# Shaping a minibinder against an Erwinia lipoprotein

The target is a putative T6SS immunity periplasmic lipoprotein from Erwinia, or possibly one domain of it: MKKSLFLFMVMMLLSGCGLQDYPVFRYQGEVFVPDDNLVCIKSASNDMLTFYTISSTEDDHKTDLAVGRDIKKQYPDTCIRLVLTPGVEYTMLYILNGVKYRVVFDSNGTINRSP

The starting design is a minibinder of 94 residues: SDKEFLAETIYRFLGDDENEGNDEADANDAKVVLQMFLRRYADDADMLETLLEQIEALIKKYEKSPKGKELMIKALKQIAKEVRQRLKELKAKQ

Folding the sequences together gives this model.
């Protein structure tokens, strides 16, 4: 009983750190924001963009703010026109050269790589 | 339509275009995308039923050739269970 209670208390202290494993998307994307109405996907020359969707924390990601379906756009034509609101976090899923990416960014072009 | 977009996103992000030999990474990517849709449609039973239908189709597809897909199948079944639970909660509120 006393050793069991000690082990239980130690286990509770260890779990008190509260760190959870979040699923992290394998390929983190990269964008830049040249002004507050444009987000551009960083890519190599002739990379082919075929799909994207953008949502934001403004409505808890409930709607798509910009969508590209069945597109064939090559660098440098991989910029998406979207008015970016300060204090709002944007998430983009995109497919570039058949590779799937997820990027989180803000109106200043700061990329959030935290899980 | 929203249903067509959901189906296309699932097909493109979760379908046959997986990375070779990395079932854990594929399963993890699938969880990220599917949990995003579950959150997005949390109050929309019709879209959750569509989401569930798409997940179940993927499970059946992968179960036909399950080698190297064990973690993906497990992940899909876990998310399907969560969608079913949310659908129950929505129907109980009527």
């Amino acid at each position: 009983m006393k050793k069991s209670l000690f082990l239980f208390m130690v286990m509770m202290l260890l779990s008190g750190c509260g760190l959870q494993d979040y699923p992290v998307f394998r390929y983190q994307g990269e964008v830049f924001v040249p002004d507050d109405n444009l987000v551009c996907i960083k890519s190599a020359s002739n990379d082919m963009l075929t799909f994207y969707t953008i949502s934001s924390t403004e409505d808890d990601h409930k709607t798509d703010l910009a969508v590209g379906r069945d597109i064939k756009k090559q660098y440098p034509d991989t910029c998406i026109r979207l008015v970016l609101t300060p204090g709002v976090e944007y998430t983009m899923l995109y497919i570039l050269n058949g590779v799937k990416y997820r990027v989180v960014f803000d109106s200043n072009g700061t990329i959030n790589r935290s899980p | 339509s929203d249903k067509e977009f959901l189906a296309e996103t699932i097909y493109r992000f979760l379908g046959d275009d997986e990375n070779e030999g990395n079932d854990e990474a594929d399963a993890n990517d699938a969880k990220v995308v599917l949990q995003m849709f579950l959150r997005r449609y949390a109050d929309d039973a019709d879209m959750l039923e569509t989401l569930l239908e798409q997940i179940e189709a993927l499970i059946k597809k992968y179960e036909k050739s399950p080698k190297g897909k064990e973690l993906m199948i497990k992940a899909l079944k876990q998310i399907a269970k969560e969608v079913r639970q949310r659908l129950k909660e929505l129907k109980a509120k009527q």

The site spans strands and loops of the target. The strands supply the hydrophobic side chains of F51, V67, L93 and I95, with charged residues such as R69, K100 and R102 nearby. One loop contributes P23 through R26, and another H61 through D64. The binder faces this surface with two helices: helix 1 lies mainly against the strands, while helix 2 runs from the target's P23 loop to its H61 loop.

Every structure and outcome here is computed, and none has been checked by experiment. Each candidate makes one swap in the reference, meaning the best design so far, and is compared with it. At first, the reference is the starting design.

## Helix 2 and the target's P23 loop

The first candidate, V32A, greatly reduces predicted binding. In the reference, the binder's V32 on helix 2 rests against the target's P23 and F25. With alanine, the complex cannot be modelled reliably, so there are no new contacts to inspect. A reasonable inference is that a lone methyl group leaves too much of this hydrophobic spot unfilled.

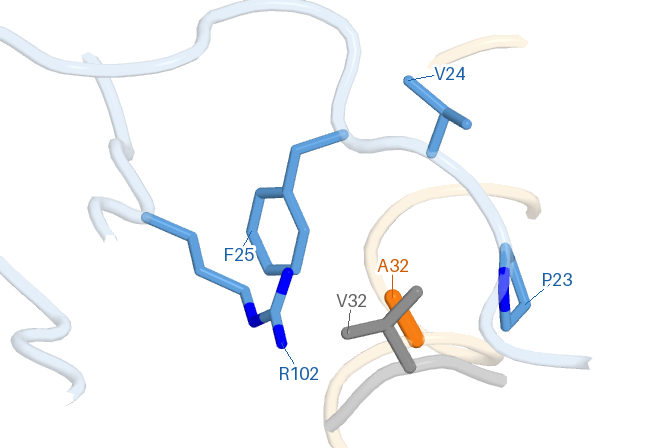
V32A beside the target's P23, V24, F25 and R102, with the old side chain in gray, the new one in orange and target residues in blue. Only one of the repeated predictions is pictured each time, with dashes for its possible hydrogen bonds; a bond that most other predictions lack is treated as absent in the text.

With D29W, predicted binding also falls sharply. The binder's D29 lies against the target's F25, hydrogen bonds to the backbone of the target's R26 and forms a salt bridge with its side chain. Tryptophan is far bulkier and has no charge to offer the arginine. Either could matter, but the candidate yields no dependable structure to separate them.

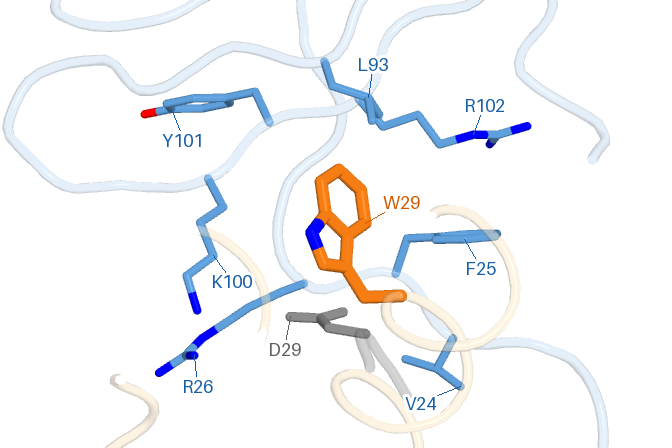
D29W among target residues including F25, R26, L93 and K100.

A25I brings a large drop in predicted binding. The binder's A25, also on helix 2, touches the target's R26, and with isoleucine the binder's placement becomes uncertain. A branched hydrocarbon may be an awkward neighbor for that arginine, and it is less comfortable in a helix than alanine, though the contacts do not establish a cause.

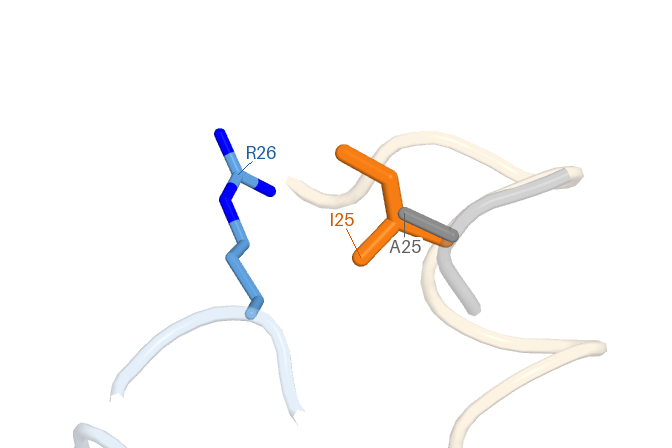
A25I next to the target's R26.

Predicted binding is much reduced by V32T, too. Threonine has nearly the shape of valine, with a hydroxyl in place of one methyl. Again no trustworthy complex emerges, but the comparison suggests that shape alone is not enough: the surface formed by the target's P23 and F25 probably needs a nonpolar partner. The starting design remains the reference.

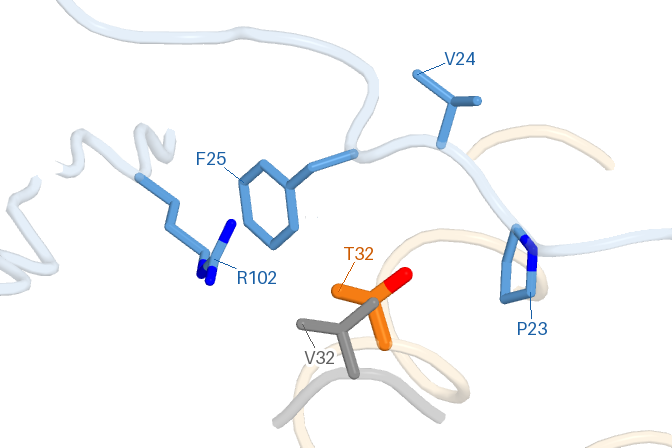
V32T with the target's P23, V24, F25 and R102.

## Helix 1 at the target's R69

E8H reduces predicted binding. The binder's E8 forms a salt bridge with the target's R69, while sitting close to the like charge of the target's D70. Histidine removes that repulsion and lies against the target's F51 and R69, but gives up the salt bridge. The lost charge pair appears to be worth more than what is gained.

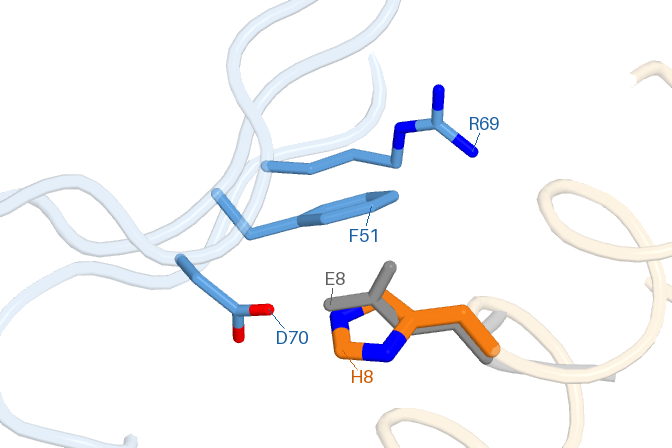
E8H near the target's F51, R69 and D70.

## Along the face of helix 2

V32L leaves predicted binding reduced, though less severely than alanine or threonine did. Leucine is hydrophobic, so it should suit the target's P23 and F25 chemically, yet its complex is also too uncertain to read. It is longer than valine and branches farther from the backbone, which hints that the placement of the bulk matters as well.

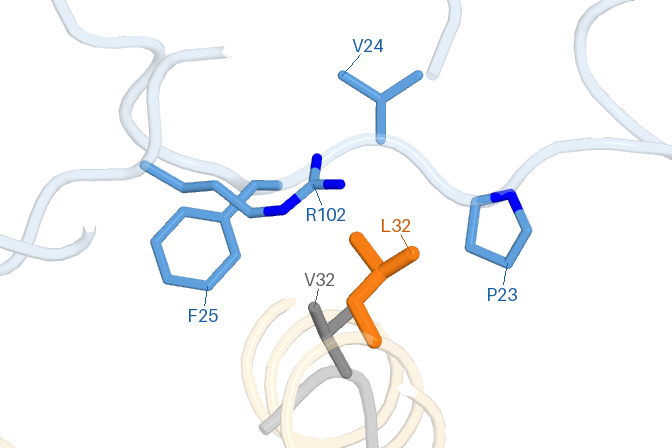
V32L alongside the target's P23, V24, F25 and R102.

The next candidate, M36D, improves predicted binding by a wide margin. The binder's M36 leans on the target's L93, whereas aspartate leaves that contact behind and forms a salt bridge with the target's R102. The binder's R39 now also lies near R102, a like-charge pairing that the new acid may help offset.

The contact with L93 made this look like a hydrophobic position, but a charged neighbor seems to offer the better partnership. M36D is carried forward in the new reference.

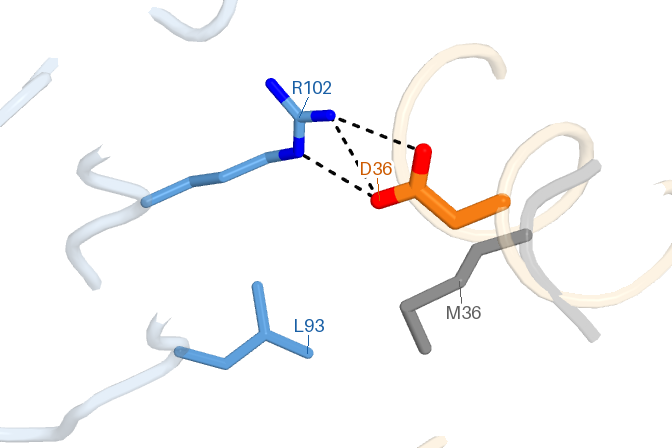
M36D with the target's L93 and R102.

## Helix 1 across the strands

Predicted binding improves with R12L. The binder's R12 lies over the target's F51 and I95 and makes a salt bridge with D70. Leucine keeps both hydrophobic contacts and loses the bridge, plausibly covering this nonpolar patch without the cost of holding a charge beside it.

Over on helix 2, the binder's R40 gains a hydrogen bond to the backbone of the target's K62 and a contact with T63, so the benefit may not be entirely local. The reference now carries R12L + M36D.

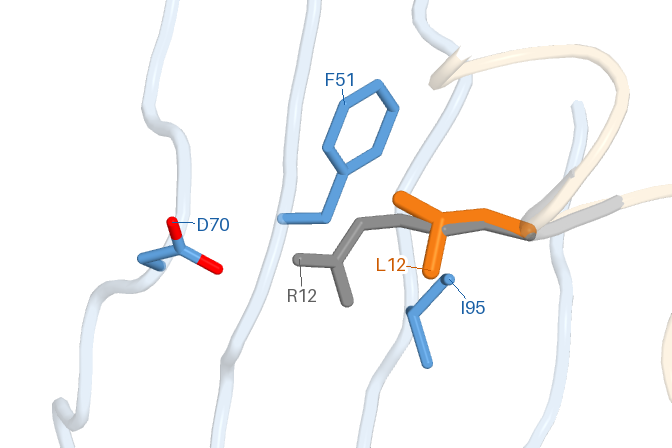
R12L beside the target's F51, D70 and I95.

Shortening an acid, E8D, reduces predicted binding. In this reference the binder's E8 both rests against the target's R69 and pairs with its charge. Aspartate retains only the salt bridge. Meanwhile the binder's R40 loses its hydrogen bonds to the backbone of the target's H61 and K62, along with its T63 contact. Perhaps the shorter side chain reaches R69 only if the binder shifts.

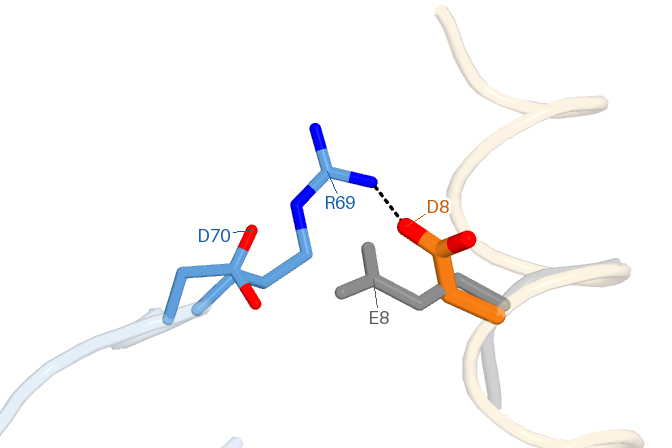
E8D with the target's R69 and D70.

Reversing the charge with E8R cuts predicted binding heavily. Arginine trades the salt bridge to the target's R69 for one to D70. Other contacts disappear as well: the binder's F5 leaves R69, its E20 loses a salt bridge to the target's R26, and its R40 leaves T63. The salt bridges are apparently not interchangeable, and of the residues tried at binder position 8, glutamate fits best.

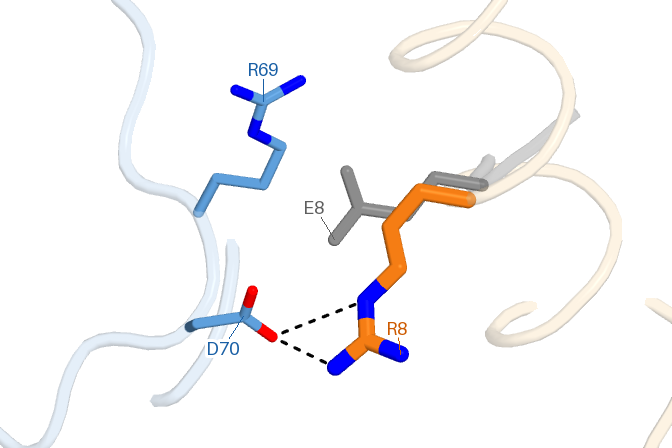
E8R facing the target's R69 and D70.

For F13I, the reduction in predicted binding is large. The binder's F13 spreads across the target's F25, F51, L93, Y94, I95 and K100, and hydrogen bonds to K100 through the backbone. Isoleucine preserves that bond and the contacts with I95 and K100, but loses the rest. It is hydrophobic enough, yet probably too short to span this pocket.

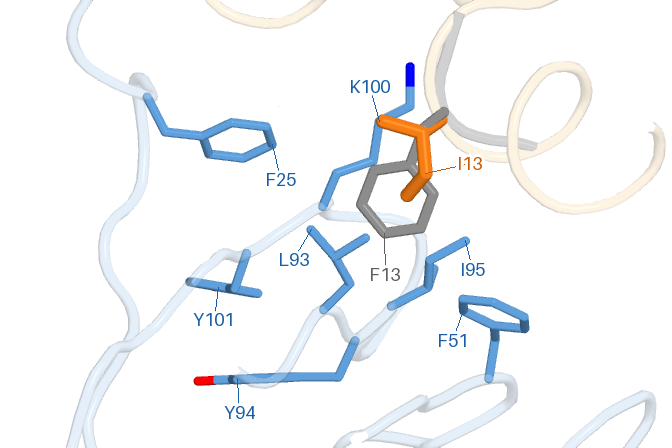
F13I among target residues including F25, F51, L93, I95 and K100.

## Around the target's R26

A25E leaves predicted binding essentially unchanged. Glutamate keeps alanine's contact with the target's R26 and adds a salt bridge to it. At the far end of the helix, the binder's D43 gains a salt bridge with the target's K62, while its R40 loses a contact with H61 and the hydrogen bond to K62. These changes may cancel, and the swap is not kept. Since glutamate is tolerated, size alone is unlikely to explain the earlier result with isoleucine.

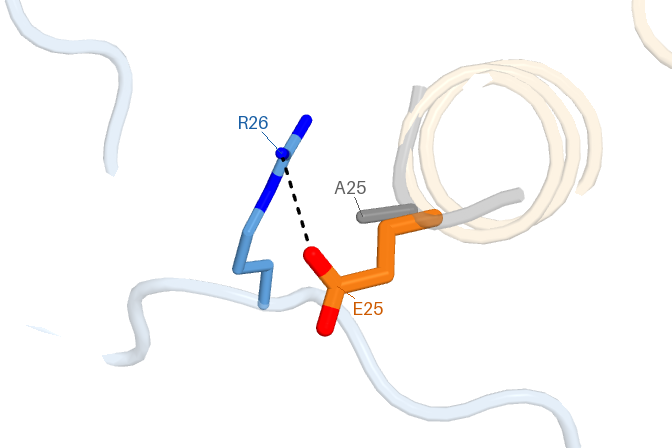
A25E beside the target's R26.

Lengthening an acid, D29E, reduces predicted binding. Glutamate keeps the contacts with the target's F25 and R26, including the hydrogen bond and salt bridge, and even adds a salt bridge to K100. These contacts do not explain the decline. The longer, more flexible side chain may be costlier to hold where aspartate already fits.

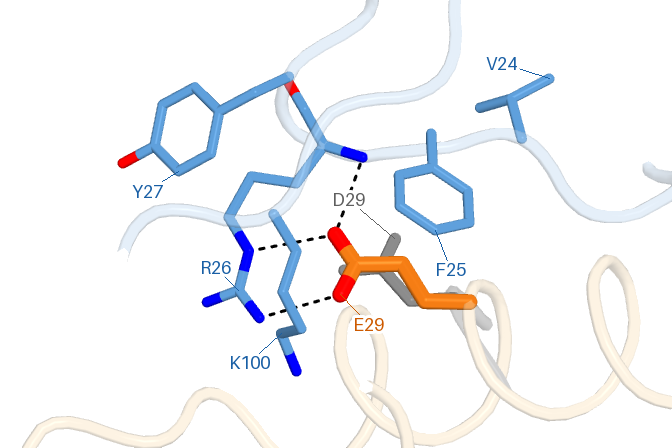
D29E with target residues including F25, R26 and K100.

N22D makes no real difference to predicted binding. This binder position is in a loop, and both asparagine and aspartate only graze the target's R26, so the added charge finds no firm partner. The binder's E20 loses its salt bridge to R26, and its R40 loses its links to the target's K62 and T63, with no evident cost. The reference stays as it is.

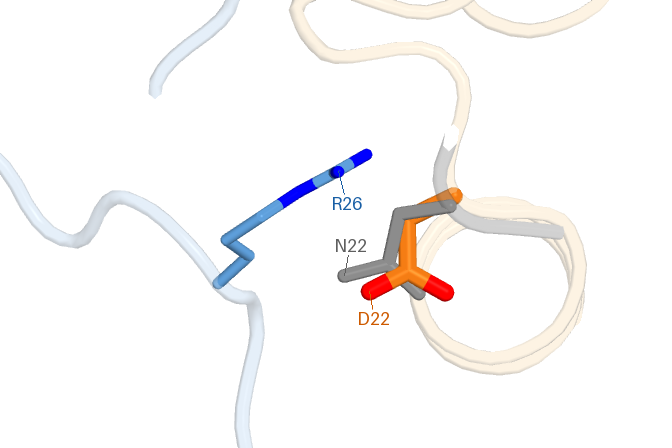
N22D near the target's R26.

## Helix 1 and the loop beyond it

Swapping a ring for a branched chain, F5L, improves predicted binding. The binder's F5 contacts the target's F51, T53, D64, V67 and R69. Leucine keeps all of these except D64, and the binder's E8 now settles against F51, although its E20 loses the salt bridge to the target's R26.

The smaller side chain may let helix 1 sit more comfortably on the strands while still covering their hydrophobic residues. F5L + R12L + M36D becomes the reference.

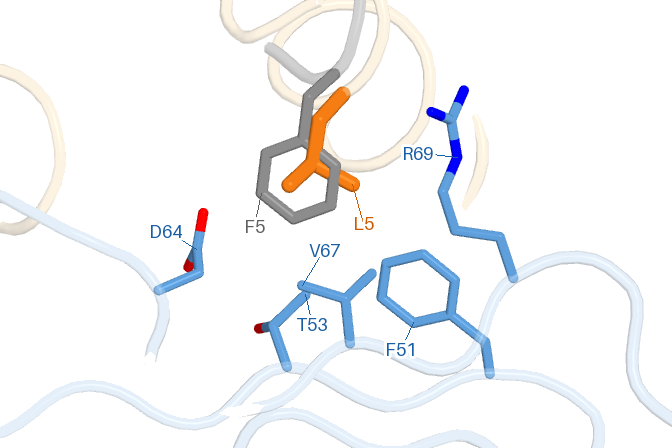
F5L with the target's F51, T53, D64, V67 and R69.

Predicted binding holds steady with D16N. In the loop after helix 1, the binder's D16 makes only glancing contact with the target's K100, and asparagine does the same. The binder's E8 slips off the target's F51, but the charge at position 16 seems to contribute little. The swap is left behind.

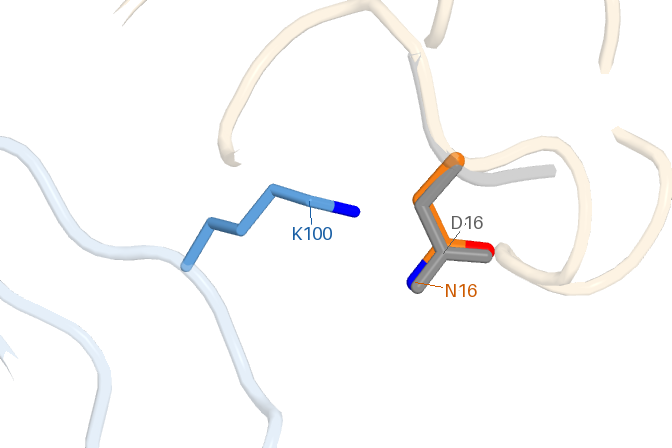
D16N near the target's K100.

## The two sides of the target's F25

With F13M, predicted binding is about the same. Methionine gives up phenylalanine's contacts with the target's F51 and Y94, but still reaches F25, L93, I95 and K100, and makes a backbone hydrogen bond to K100. The binder's L5 trades the target's F51 and T53 for D64, and its E8 also leaves F51.

Isoleucine, tried on an earlier reference, failed to reach the target's F25 and L93. The contrast suggests that this reach matters more than having an aromatic ring. The reference keeps F13.

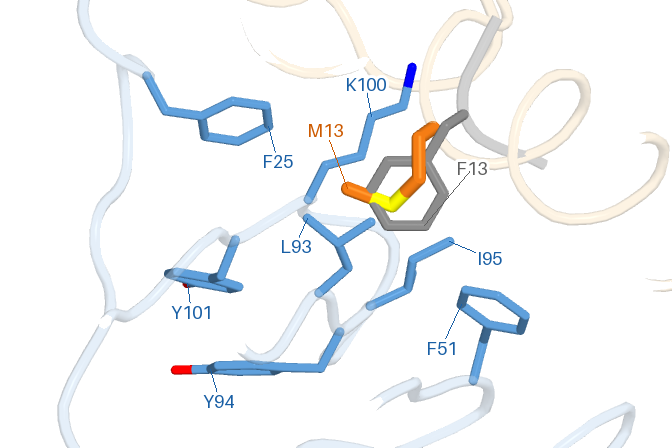
F13M among target residues including F25, F51, L93, I95 and K100.

V32I likewise leaves predicted binding unchanged. The binder's V32 by now touches the target's P23, V24, F25 and R102, and isoleucine meets the same residues, while the binder's D29 lies less closely against the target's R26. Like valine, isoleucine is nonpolar and branches right next to the backbone, a combination that alanine, threonine and leucine all lack. That may explain its tolerance, though those swaps were made in the starting design. Valine stays.

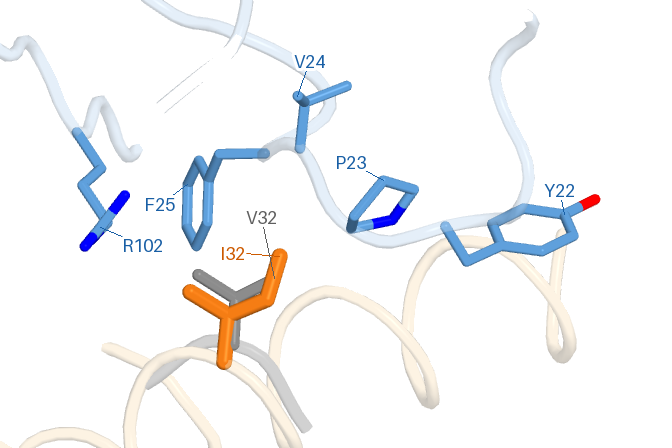
V32I with the target's Y22, P23, V24, F25 and R102.

## What this target wants

The best design overall carries F5L + R12L + M36D. Its interface is modelled with confidence, and its predicted binding is greatly improved over the start: SDKELLAETIYLFLGDDENEGNDEADANDAKVVLQDFLRRYADDADMLETLLEQIEALIKKYEKSPKGKELMIKALKQIAKEVRQRLKELKAKQ

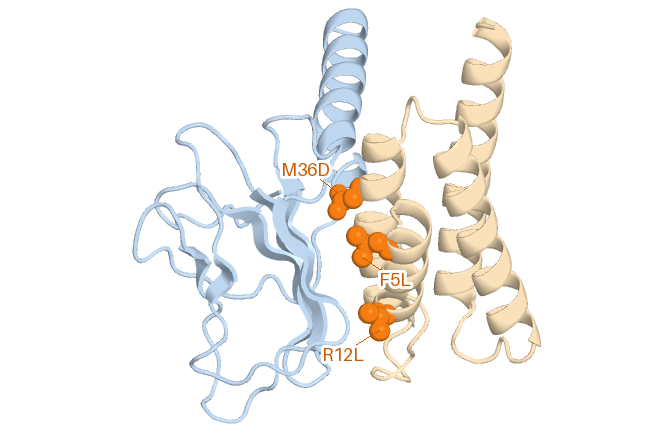
The whole final complex, with the target in pale blue, the binder in pale orange and the side chains that differ from the start as orange spheres.

On helix 1, the predictions favor hydrophobic cover for the target's strands: leucine at binder positions 5 and 12 around the target's F51, and phenylalanine or methionine at 13, long enough to reach its F25 and L93. On helix 2, they favor valine or isoleucine at 32, against the target's P23 loop.

Around these contacts, they favor acids matched to the target's arginines: glutamate at binder position 8 for R69, aspartate at 29 for R26 and aspartate at 36 for R102. The binder's R40 meets the target's H61 loop, though it was never swapped. Binder position 25 accepts alanine or glutamate, and loop positions 16 and 22 accept either aspartate or asparagine.

The predictions argue against changing the length or charge of the acids at binder positions 8 and 29, against isoleucine at 13 or 25, and against a small, polar or differently branched residue at 32. An extra salt bridge is no guarantee of better predicted binding; what seems to count is a side chain whose reach and chemistry suit its particular spot.